# Side-chain replacements in an antibody Fv modelled against a DUF411 domain-containing protein

The target was a bacterial DUF411 domain-containing protein.

Target sequence: MRKTIFTAIASAVMFVGGAAHAATMTVYKSPSCGCCGKWVEHVEKHGFKVTTVPTADVMTVKKTLGVPQSLASCHTTKVGNYVIEGHVPAVDIKRLLATKPKVRGIAVAGMPMGSPGMEHGHHREPYATVAFDAAGKTKVFAQH

Starting Fv, numbered sequentially along each chain: VH: QVQLQESGPGLVKPSQTLSLTCTVSAYTITKEVLWNWIRQHPGKGLEWIGYIDDKGITEYNPSLKSRVTISRDTSKNQFSLKLSSVTAADTAVYYCARFDNKAATASWGQGTTLTVSS VL: DIQMTQSPSSLSASVGDRVTITCRASQNVFNMLAWYQQKPGKVPKPLIYSAFGLQSGVPSRFSGSGSGTDFTLTISSLQPEDVATYFCHQAFMAPFTFGAGTKLELK

Computed backbone of the complex, before any changes:
Amino acid sequence: MRKTIFTAIASAVMFVGGAAHAATMTVYKSPSCGCCGKWVEHVEKHGFKVTTVPTADVMTVKKTLGVPQSLASCHTTKVGNYVIEGHVPAVDIKRLLATKPKVRGIAVAGMPMGSPGMEHGHHREPYATVAFDAAGKTKVFAQH
Amino acid sequence: QVQLQESGPGLVKPSQTLSLTCTVSAYTITKEVLWNWIRQHPGKGLEWIGYIDDKGITEYNPSLKSRVTISRDTSKNQFSLKLSSVTAADTAVYYCARFDNKAATASWGQGTTLTVSS
Amino acid sequence: DIQMTQSPSSLSASVGDRVTITCRASQNVFNMLAWYQQKPGKVPKPLIYSAFGLQSGVPSRFSGSGSGTDFTLTISSLQPEDVATYFCHQAFMAPFTFGAGTKLELK
Repeated sequence: MRKTIFTAIASAVMFVGGAAHAATMTVYKSPSCGCCGKWVEHVEKHGFKVTTVPTADVMTVKKTLGVPQSLASCHTTKVGNYVIEGHVPAVDIKRLLATKPKVRGIAVAGMPMGSPGMEHGHHREPYATVAFDAAGKTKVFAQH
Repeated sequence: QVQLQESGPGLVKPSQTLSLTCTVSAYTITKEVLWNWIRQHPGKGLEWIGYIDDKGITEYNPSLKSRVTISRDTSKNQFSLKLSSVTAADTAVYYCARFDNKAATASWGQGTTLTVSS
Repeated sequence: DIQMTQSPSSLSASVGDRVTITCRASQNVFNMLAWYQQKPGKVPKPLIYSAFGLQSGVPSRFSGSGSGTDFTLTISSLQPEDVATYFCHQAFMAPFTFGAGTKLELK
């Protein structure tokens, strides 16, 4: 009188309890940055949650977050432990967060025409997304 | 349509404190907005005095910082400027202005003249 | 502090002339440069935002160009109502600063 009970343990990939947090961006922008709003719209369309912080001295924020002066743009964003400087395409930010390289962040220097939030008619400039480390050393991350 | 109106004494004696109030009329969105004071000396250009933001955070022109206080009274839709220890050099037209950070636009009051004279 | 240098300080032009006014920032303000028009006894009126953006209700003969440190306001064909003083303004970094102005007169 012994019943053999086969309990199939389903490898349940069906449920991961707990709150999934959207990747949250804090965007520090100077008070009159209109193109920052278009960039924010771009990253929101790609699934990022954004909080904007109008900042009277955005250059001090850049220095505190370790943005090299040569890579500076109109706004600076923090996401997780990474710094995103300027009009970086969402695809590059997603790759950064997926691959988690040992860098401080990525940047698009200045405000190149045709970068996200800088679309003005048919004007386009080639630009690169550049990774930078804590020492300010740089490497091309993506070419656009 | 937002409108701003300055009010104040018009004439102040040297060493006194100037006190100006900006009344904001019509409903407006205050998020990501800077509430500024700006002045224009006779026959000269414009000088930014400072702002207060929607969180009560202030920034002041370093040239005036030791003498300036900007505050707000949200219950009255007002923000105010106090400038202490005035001299003849503070004689100017004083404007209040709403800078909308997101839209990069500005709305200005019509200005009020302040004269500092004995 | 970011200093804004306007040039010229004054100019005279005839109706129909192309007018250019320049503004130089002492450090990079990216595109956070605005142009204002002020008529005697009036409050400054915004014309151009973000270096090139035309404010609502401003005639298309006005245009702005430049980025970084060097900026230009252009009136393609001067009209009598354009007689005014023109100011540039940066709001990239406090203290926010204005140019000294360019007084535009008719010949």

All structures and outcomes below are computational predictions, and none has been tested by experiment.

Step 1. Heavy N101V raised computed binding over the starting design. In CDR-H3, N101 had only grazed target K29, P31, S32 and C33, whereas V101 rested against S32. Heavy L34 and F99 also reached target S32, and heavy K102 formed a salt bridge with target E41. Heavy E59 lost its contact with target A56, light M93 its contact with target M59, and light A94 its backbone hydrogen bond to A56. A compact nonpolar side chain may have seated the heavy chain better against this target loop. The variant became the parent sequence.

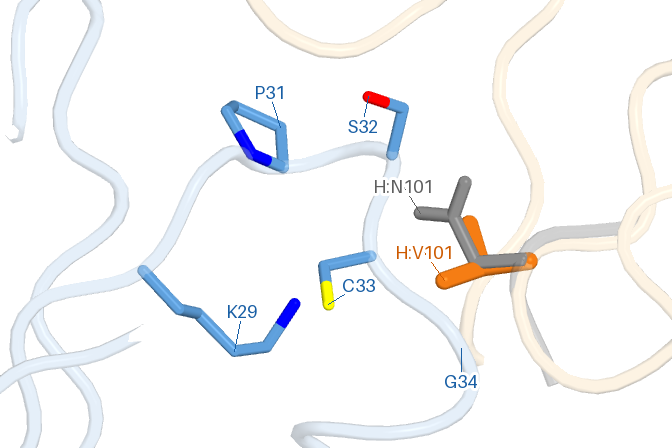
Heavy N101V near target K29 and P31 to G34, with the earlier binder laid onto the new pose, the old side chain gray, the new one orange and target residues blue. In every panel, a dashed line is a polar contact in that particular model; the text counts only contacts that most of the models share.

Step 2. Heavy F99L lowered computed binding sharply. F99, in CDR-H3, had lain against target S32, but L99 kept no lasting contact with the target. The pose shifted, and the salt bridge from heavy K102 to target E41 disappeared. Leucine is hydrophobic too, so the reach or flat shape of the ring was probably what mattered. The parent sequence was kept.

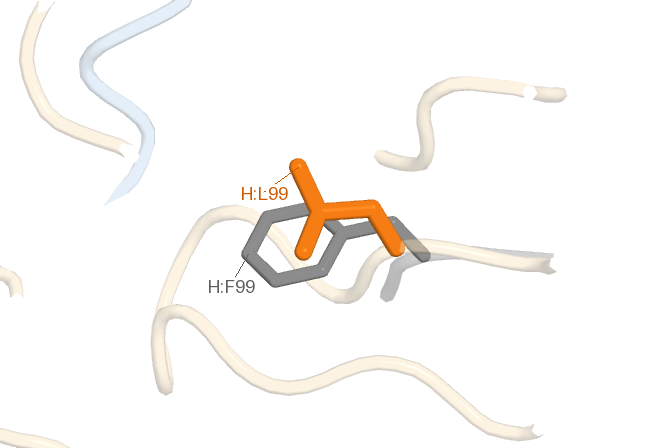
Heavy F99L, with the earlier binder laid onto the new pose and no target residue near enough to draw.

Step 3. With heavy L34N and light F30L/F52N, computed binding fell far below that of the parent sequence. In CDR-H1, heavy N34 lost the leucine's contacts with target P31 and S32. In CDR-L1, light L30 still touched target A72, S73 and C74 but missed M59 and M111, which the phenylalanine had reached. In CDR-L2, light N52 gave up a contact with target H120, and the Fv as a whole adopted a different pose. Each replacement removed nonpolar surface, a plausible cause of the loss, although their shares could not be separated. None was retained.

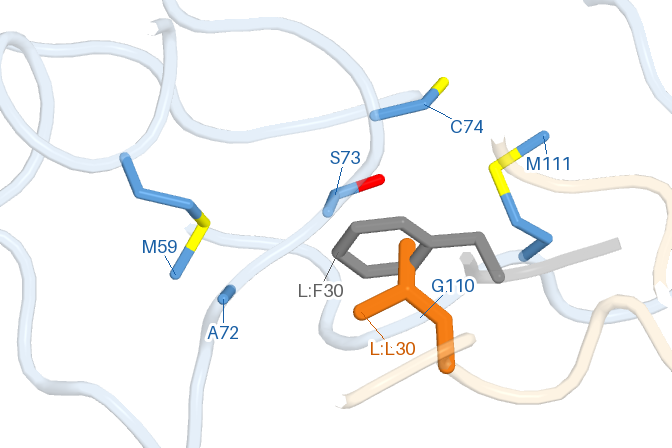
Light F30L with target M59, A72, S73, C74, G110 and M111.

Step 4. Heavy I57R with light A91N/M93K left computed binding about the same. Heavy R57, in CDR-H2, reached target P54, where isoleucine had made no persistent contact. In CDR-L3, light K93 turned the methionine's contact with target D57 into a salt bridge, while light N91 kept the main-chain hydrogen bond that alanine had made to target S32. The new contacts brought no net gain, perhaps because burying charged groups costs favorable interactions with water. The parent sequence stayed in place.

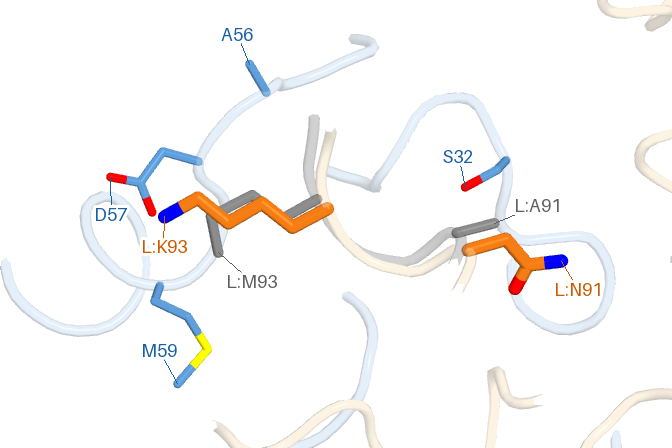
Light M93K and A91N with target S32, A56, D57 and M59.

Step 5. Heavy L34M/F99L produced a large drop in computed binding. Heavy M34 touched target G34 instead of P31 and S32, heavy L99 again failed to engage the target, and the Fv bound in another pose. F99L had caused a large loss by itself in step 2, so methionine did not rescue it, but the effect of L34M alone remained unknown. Both replacements were discarded.

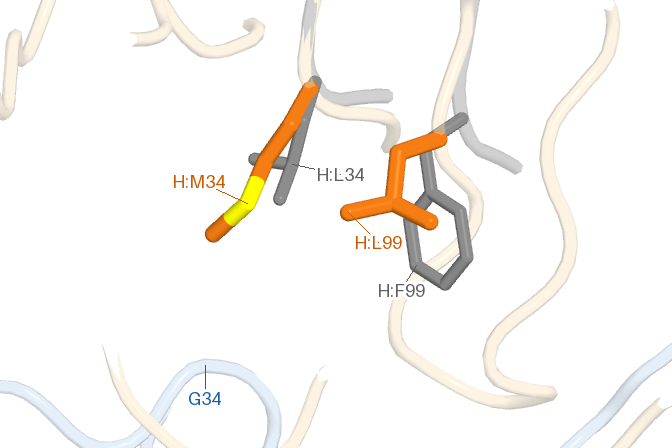
Heavy L34M/F99L with target G34, the earlier binder laid onto the new pose.

Step 6. Computed binding went down steeply with light F92H/A94M, both in CDR-L3. Light H92 preserved the main-chain hydrogen bond to target S30 but lost the phenylalanine's contacts with target V58 and M59. Light M94 lay against target P31 and A56, where alanine had only brushed A56. Histidine is smaller and more polar than phenylalanine, which made the uncovered hydrophobic patch the likelier cause, though neither replacement was tested alone. The pair was not carried forward.

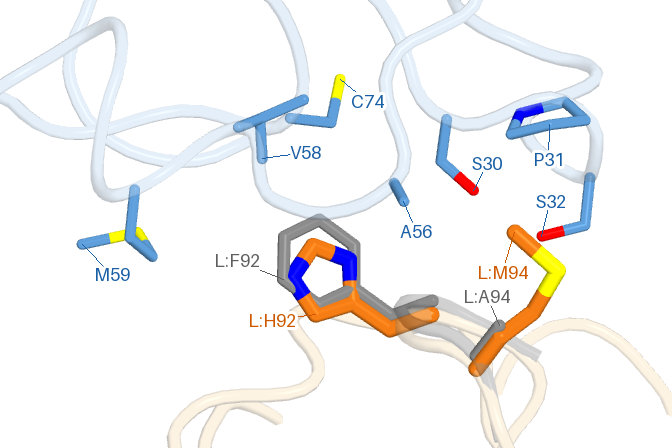
Light F92H/A94M with target S30, P31, S32, A56, V58, M59 and C74.

Step 7. Heavy K102R sent computed binding far down. K102, in CDR-H3, had formed a salt bridge with E41 on a target helix. Arginine keeps the positive charge, but the variant could not be placed reliably on the target, so there were no contacts from which to explain the result. Lysine remained in the parent sequence.

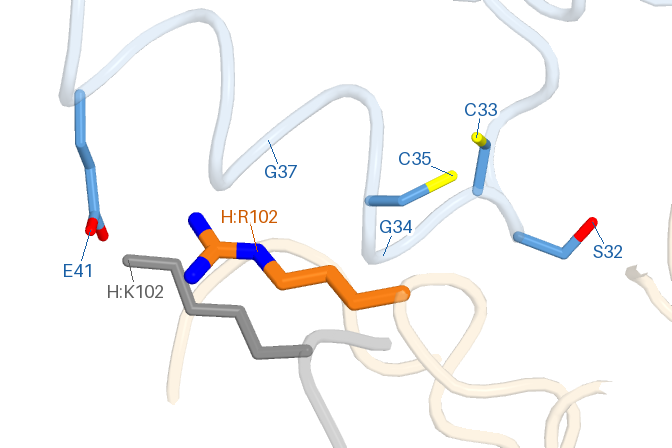
Heavy K102R, with the variant laid onto the earlier design's pose, beside target S32 to C35, G37 and E41.

Step 8. Computed binding went up with light F52H/A91N/A94M. Light N91 now lay against target S32 and hydrogen-bonded through its main chain to S30 as well as S32. Light M94 covered target P31 and A56 and restored the backbone hydrogen bond to A56. Light M32 gained a contact with target S32 and light F92 one with target C74, while light H52 lost the contact with target H120. A closer fit of CDR-L3 around the target's S30 to S32 loop may explain the rise, but no single replacement could be credited. All three entered the parent sequence.

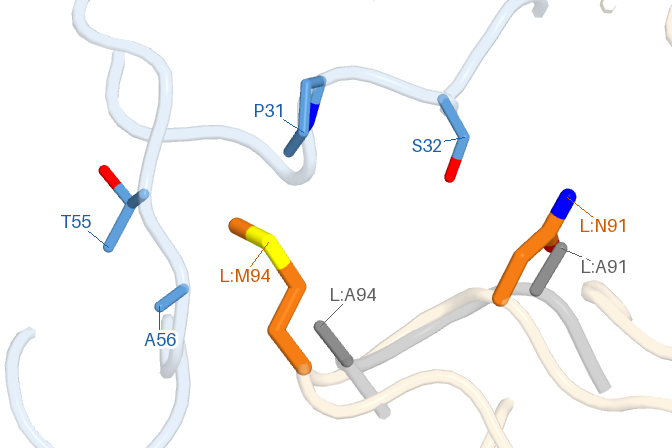
Light A91N and A94M with target P31, S32, T55 and A56.

Step 9. Heavy Y51W with light N91L reduced computed binding. Heavy W51, in CDR-H2, touched target P31 just as tyrosine had. Light L91 kept the main-chain hydrogen bond to target S32 but lost the bond to S30 and the close fit against S32, which light F96 now touched. Because the lost bond came from the main chain, any effect of leucine on it was presumably indirect, and the bulkier tryptophan could also have contributed. The parent sequence was unchanged.

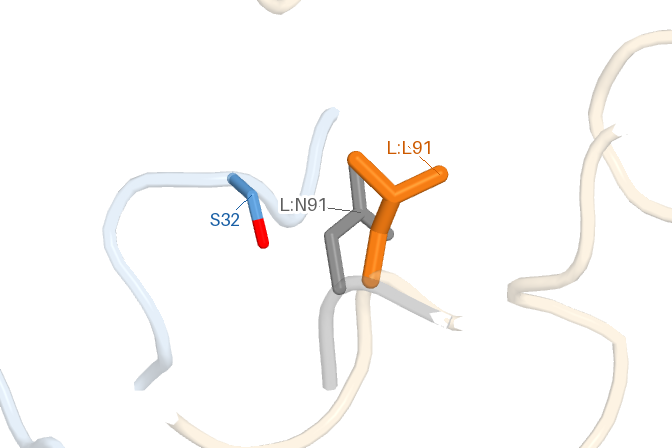
Light N91L beside target S32.

Step 10. A large fall in computed binding followed heavy L34K/F99V with light N31M. Heavy K34 touched target P31 but not S32, and heavy V99 made no sustained contact. Light M31, in CDR-L1, met target M111 as asparagine had. Heavy E32 gained a salt bridge with target K29 and heavy V101 a contact with target C33, but light M32 lost target S32. The pattern again suggested a need for the ring at heavy 99, although placing a charge at heavy 34 may also have been costly. The variant was set aside.

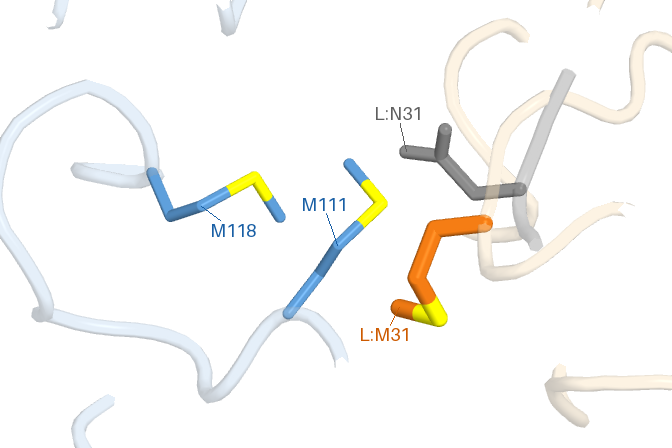
Light N31M with target M111 and M118.

Step 11. Heavy Y51W with light M94F decreased computed binding greatly. Heavy W51 and light F94 both touched target P31, but F94 lost the methionine's contact and backbone hydrogen bond with target A56. Light N91 lost its bond to target S30, and both it and light M32 lost their close fit against target S32, which light F96 picked up. A rigid ring may fit light 94 less well than flexible methionine. However, several of these changes had also appeared in step 9, so the shared Y51W could have been responsible. Neither replacement was kept.

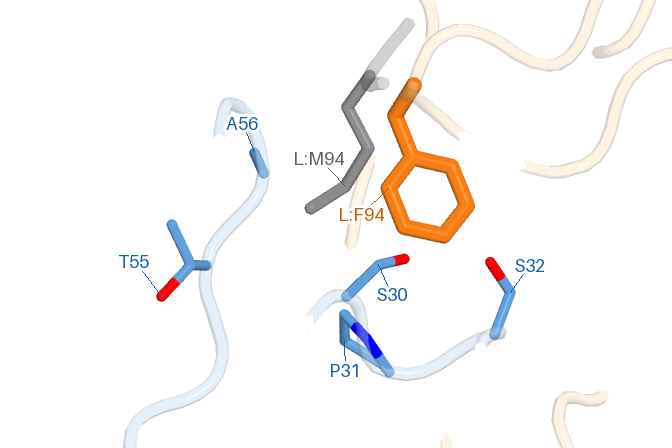
Light M94F with target S30, P31, S32, T55 and A56.

Step 12. Computed binding was essentially unchanged by heavy K102R with light M32L. Heavy R102 maintained the salt bridge with target E41 and also touched target G37. Light L32, in CDR-L1, kept target C33 but lost S32. The contrast with step 7 suggested that tolerance of arginine depended on the surrounding sequence, which now differed by M32L and the replacements from step 8. The parent sequence was retained.

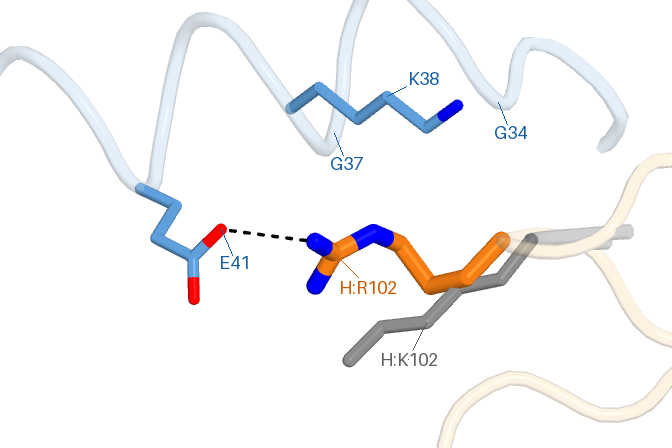
Heavy K102R with target G34, G37, K38 and E41.

Step 13. Heavy E59Y/A104Q increased computed binding. Neither original residue had held a stable contact in the parent sequence. In CDR-H2, heavy Y59 lay against target P54 and A56 and hydrogen-bonded to the backbone of P54. In CDR-H3, heavy Q104 hydrogen-bonded to the backbone of target S32. Both side chains were long enough to offer a neutral polar group to the target's main chain, and either could have produced the gain. This variant became the parent sequence.

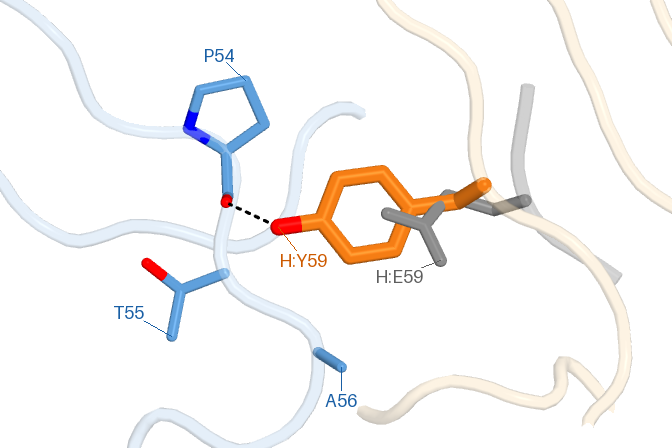
Heavy E59Y with target P54, T55 and A56.

Step 14. Heavy K55Q/Y59I with light F30L brought computed binding down by a wide margin. In CDR-H2, heavy Q55 lost the lysine's marginal contact with target T52, and heavy I59 kept target A56 but neither touched nor hydrogen-bonded to P54. Light L30 retained target S73, C74 and M111 but lost M59 and A72. Light F92 also lost target C74, while light M93 gained target M59. Thinner coverage of the target by the light chain was one possible cause, but the heavy replacements could not be excluded. All were dropped.

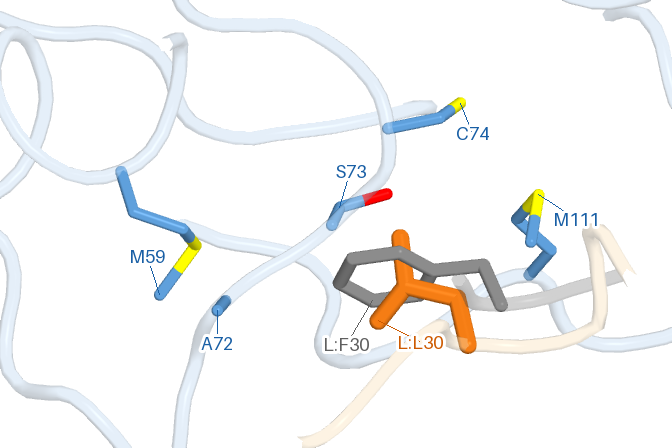
Light F30L with target M59, A72, S73, C74 and M111.

Step 15. Heavy Y59Q made little difference to computed binding. Q59 lost the tyrosine's hydrogen bond and its contacts with target P54 and A56, while light M93 gained a contact with target M59. The tyrosine's interactions therefore appeared dispensable, suggesting that the gain in step 13 owed more to heavy Q104 or to removal of the glutamate. The parent sequence kept Y59.

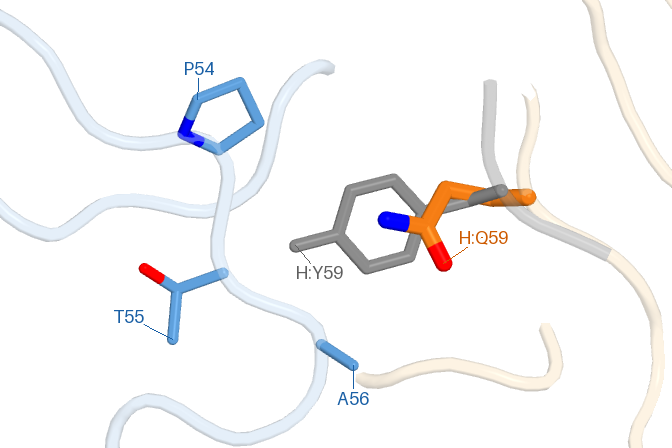
Heavy Y59Q with target P54, T55 and A56.

Step 16. Heavy D53G with light F30L lowered computed binding. Neither aspartate nor glycine at heavy 53, in CDR-H2, held a contact with the target. Light L30 again missed target M59 and A72, and light F92 again lost target C74. Leucine seemed too small to span this patch, although glycine could also have loosened CDR-H2. The replacements were not adopted.

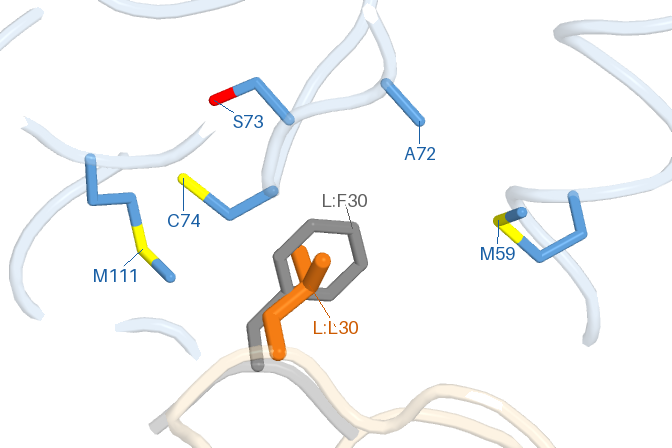
Light F30L beside target M59, A72 to C74 and M111.

The best design was the one from step 13, carrying heavy E59Y/N101V/A104Q and light F52H/A91N/A94M. Its computed binding was far above that of the starting Fv, and its interface was predicted with confidence.

Final sequence: VH: QVQLQESGPGLVKPSQTLSLTCTVSAYTITKEVLWNWIRQHPGKGLEWIGYIDDKGITYYNPSLKSRVTISRDTSKNQFSLKLSSVTAADTAVYYCARFDVKAQTASWGQGTTLTVSS VL: DIQMTQSPSSLSASVGDRVTITCRASQNVFNMLAWYQQKPGKVPKPLIYSAHGLQSGVPSRFSGSGSGTDFTLTISSLQPEDVATYFCHQNFMMPFTFGAGTKLELK

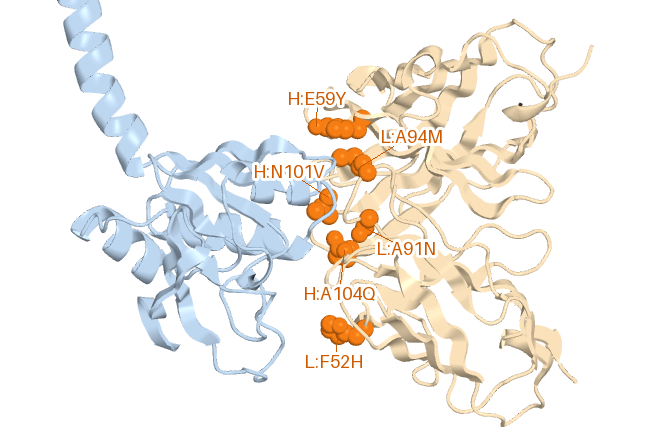
The final complex, with the target pale blue, the binder pale orange and side chains that differ from the start shown as orange spheres.

The predictions favored a binder that enclosed the target's S30 to C33 loop with mostly nonpolar side chains: heavy L34, Y51, F99 and V101, and light M32, M94 and F96. Single replacements supported a small hydrophobic residue at heavy 101 and an aromatic ring at heavy 99. Hydrogen bonds to the same loop from heavy Q104 and the main chain of light N91 accompanied gains, as did flexible light M94 reaching target A56. Phenylalanines at light 30 and 92 appeared to suit the adjoining surface of target V58, M59, A72 to C74 and M111, though this evidence came only from combined replacements. Heavy 102 supplied a positive charge to target E41, with lysine the more dependable choice. Heavy E32 remained near that same glutamate, a possible repulsion that was not tested.

The predictions disfavored shrinking heavy F99 and, less directly, replacing light F30 or F92 with smaller residues, replacing heavy L34, or placing bulkier rings at heavy 51 or light 94. Heavy 59 accepted either tyrosine or glutamine, and added contacts with target P54 or a salt bridge to target D57 were not in themselves enough to raise computed binding.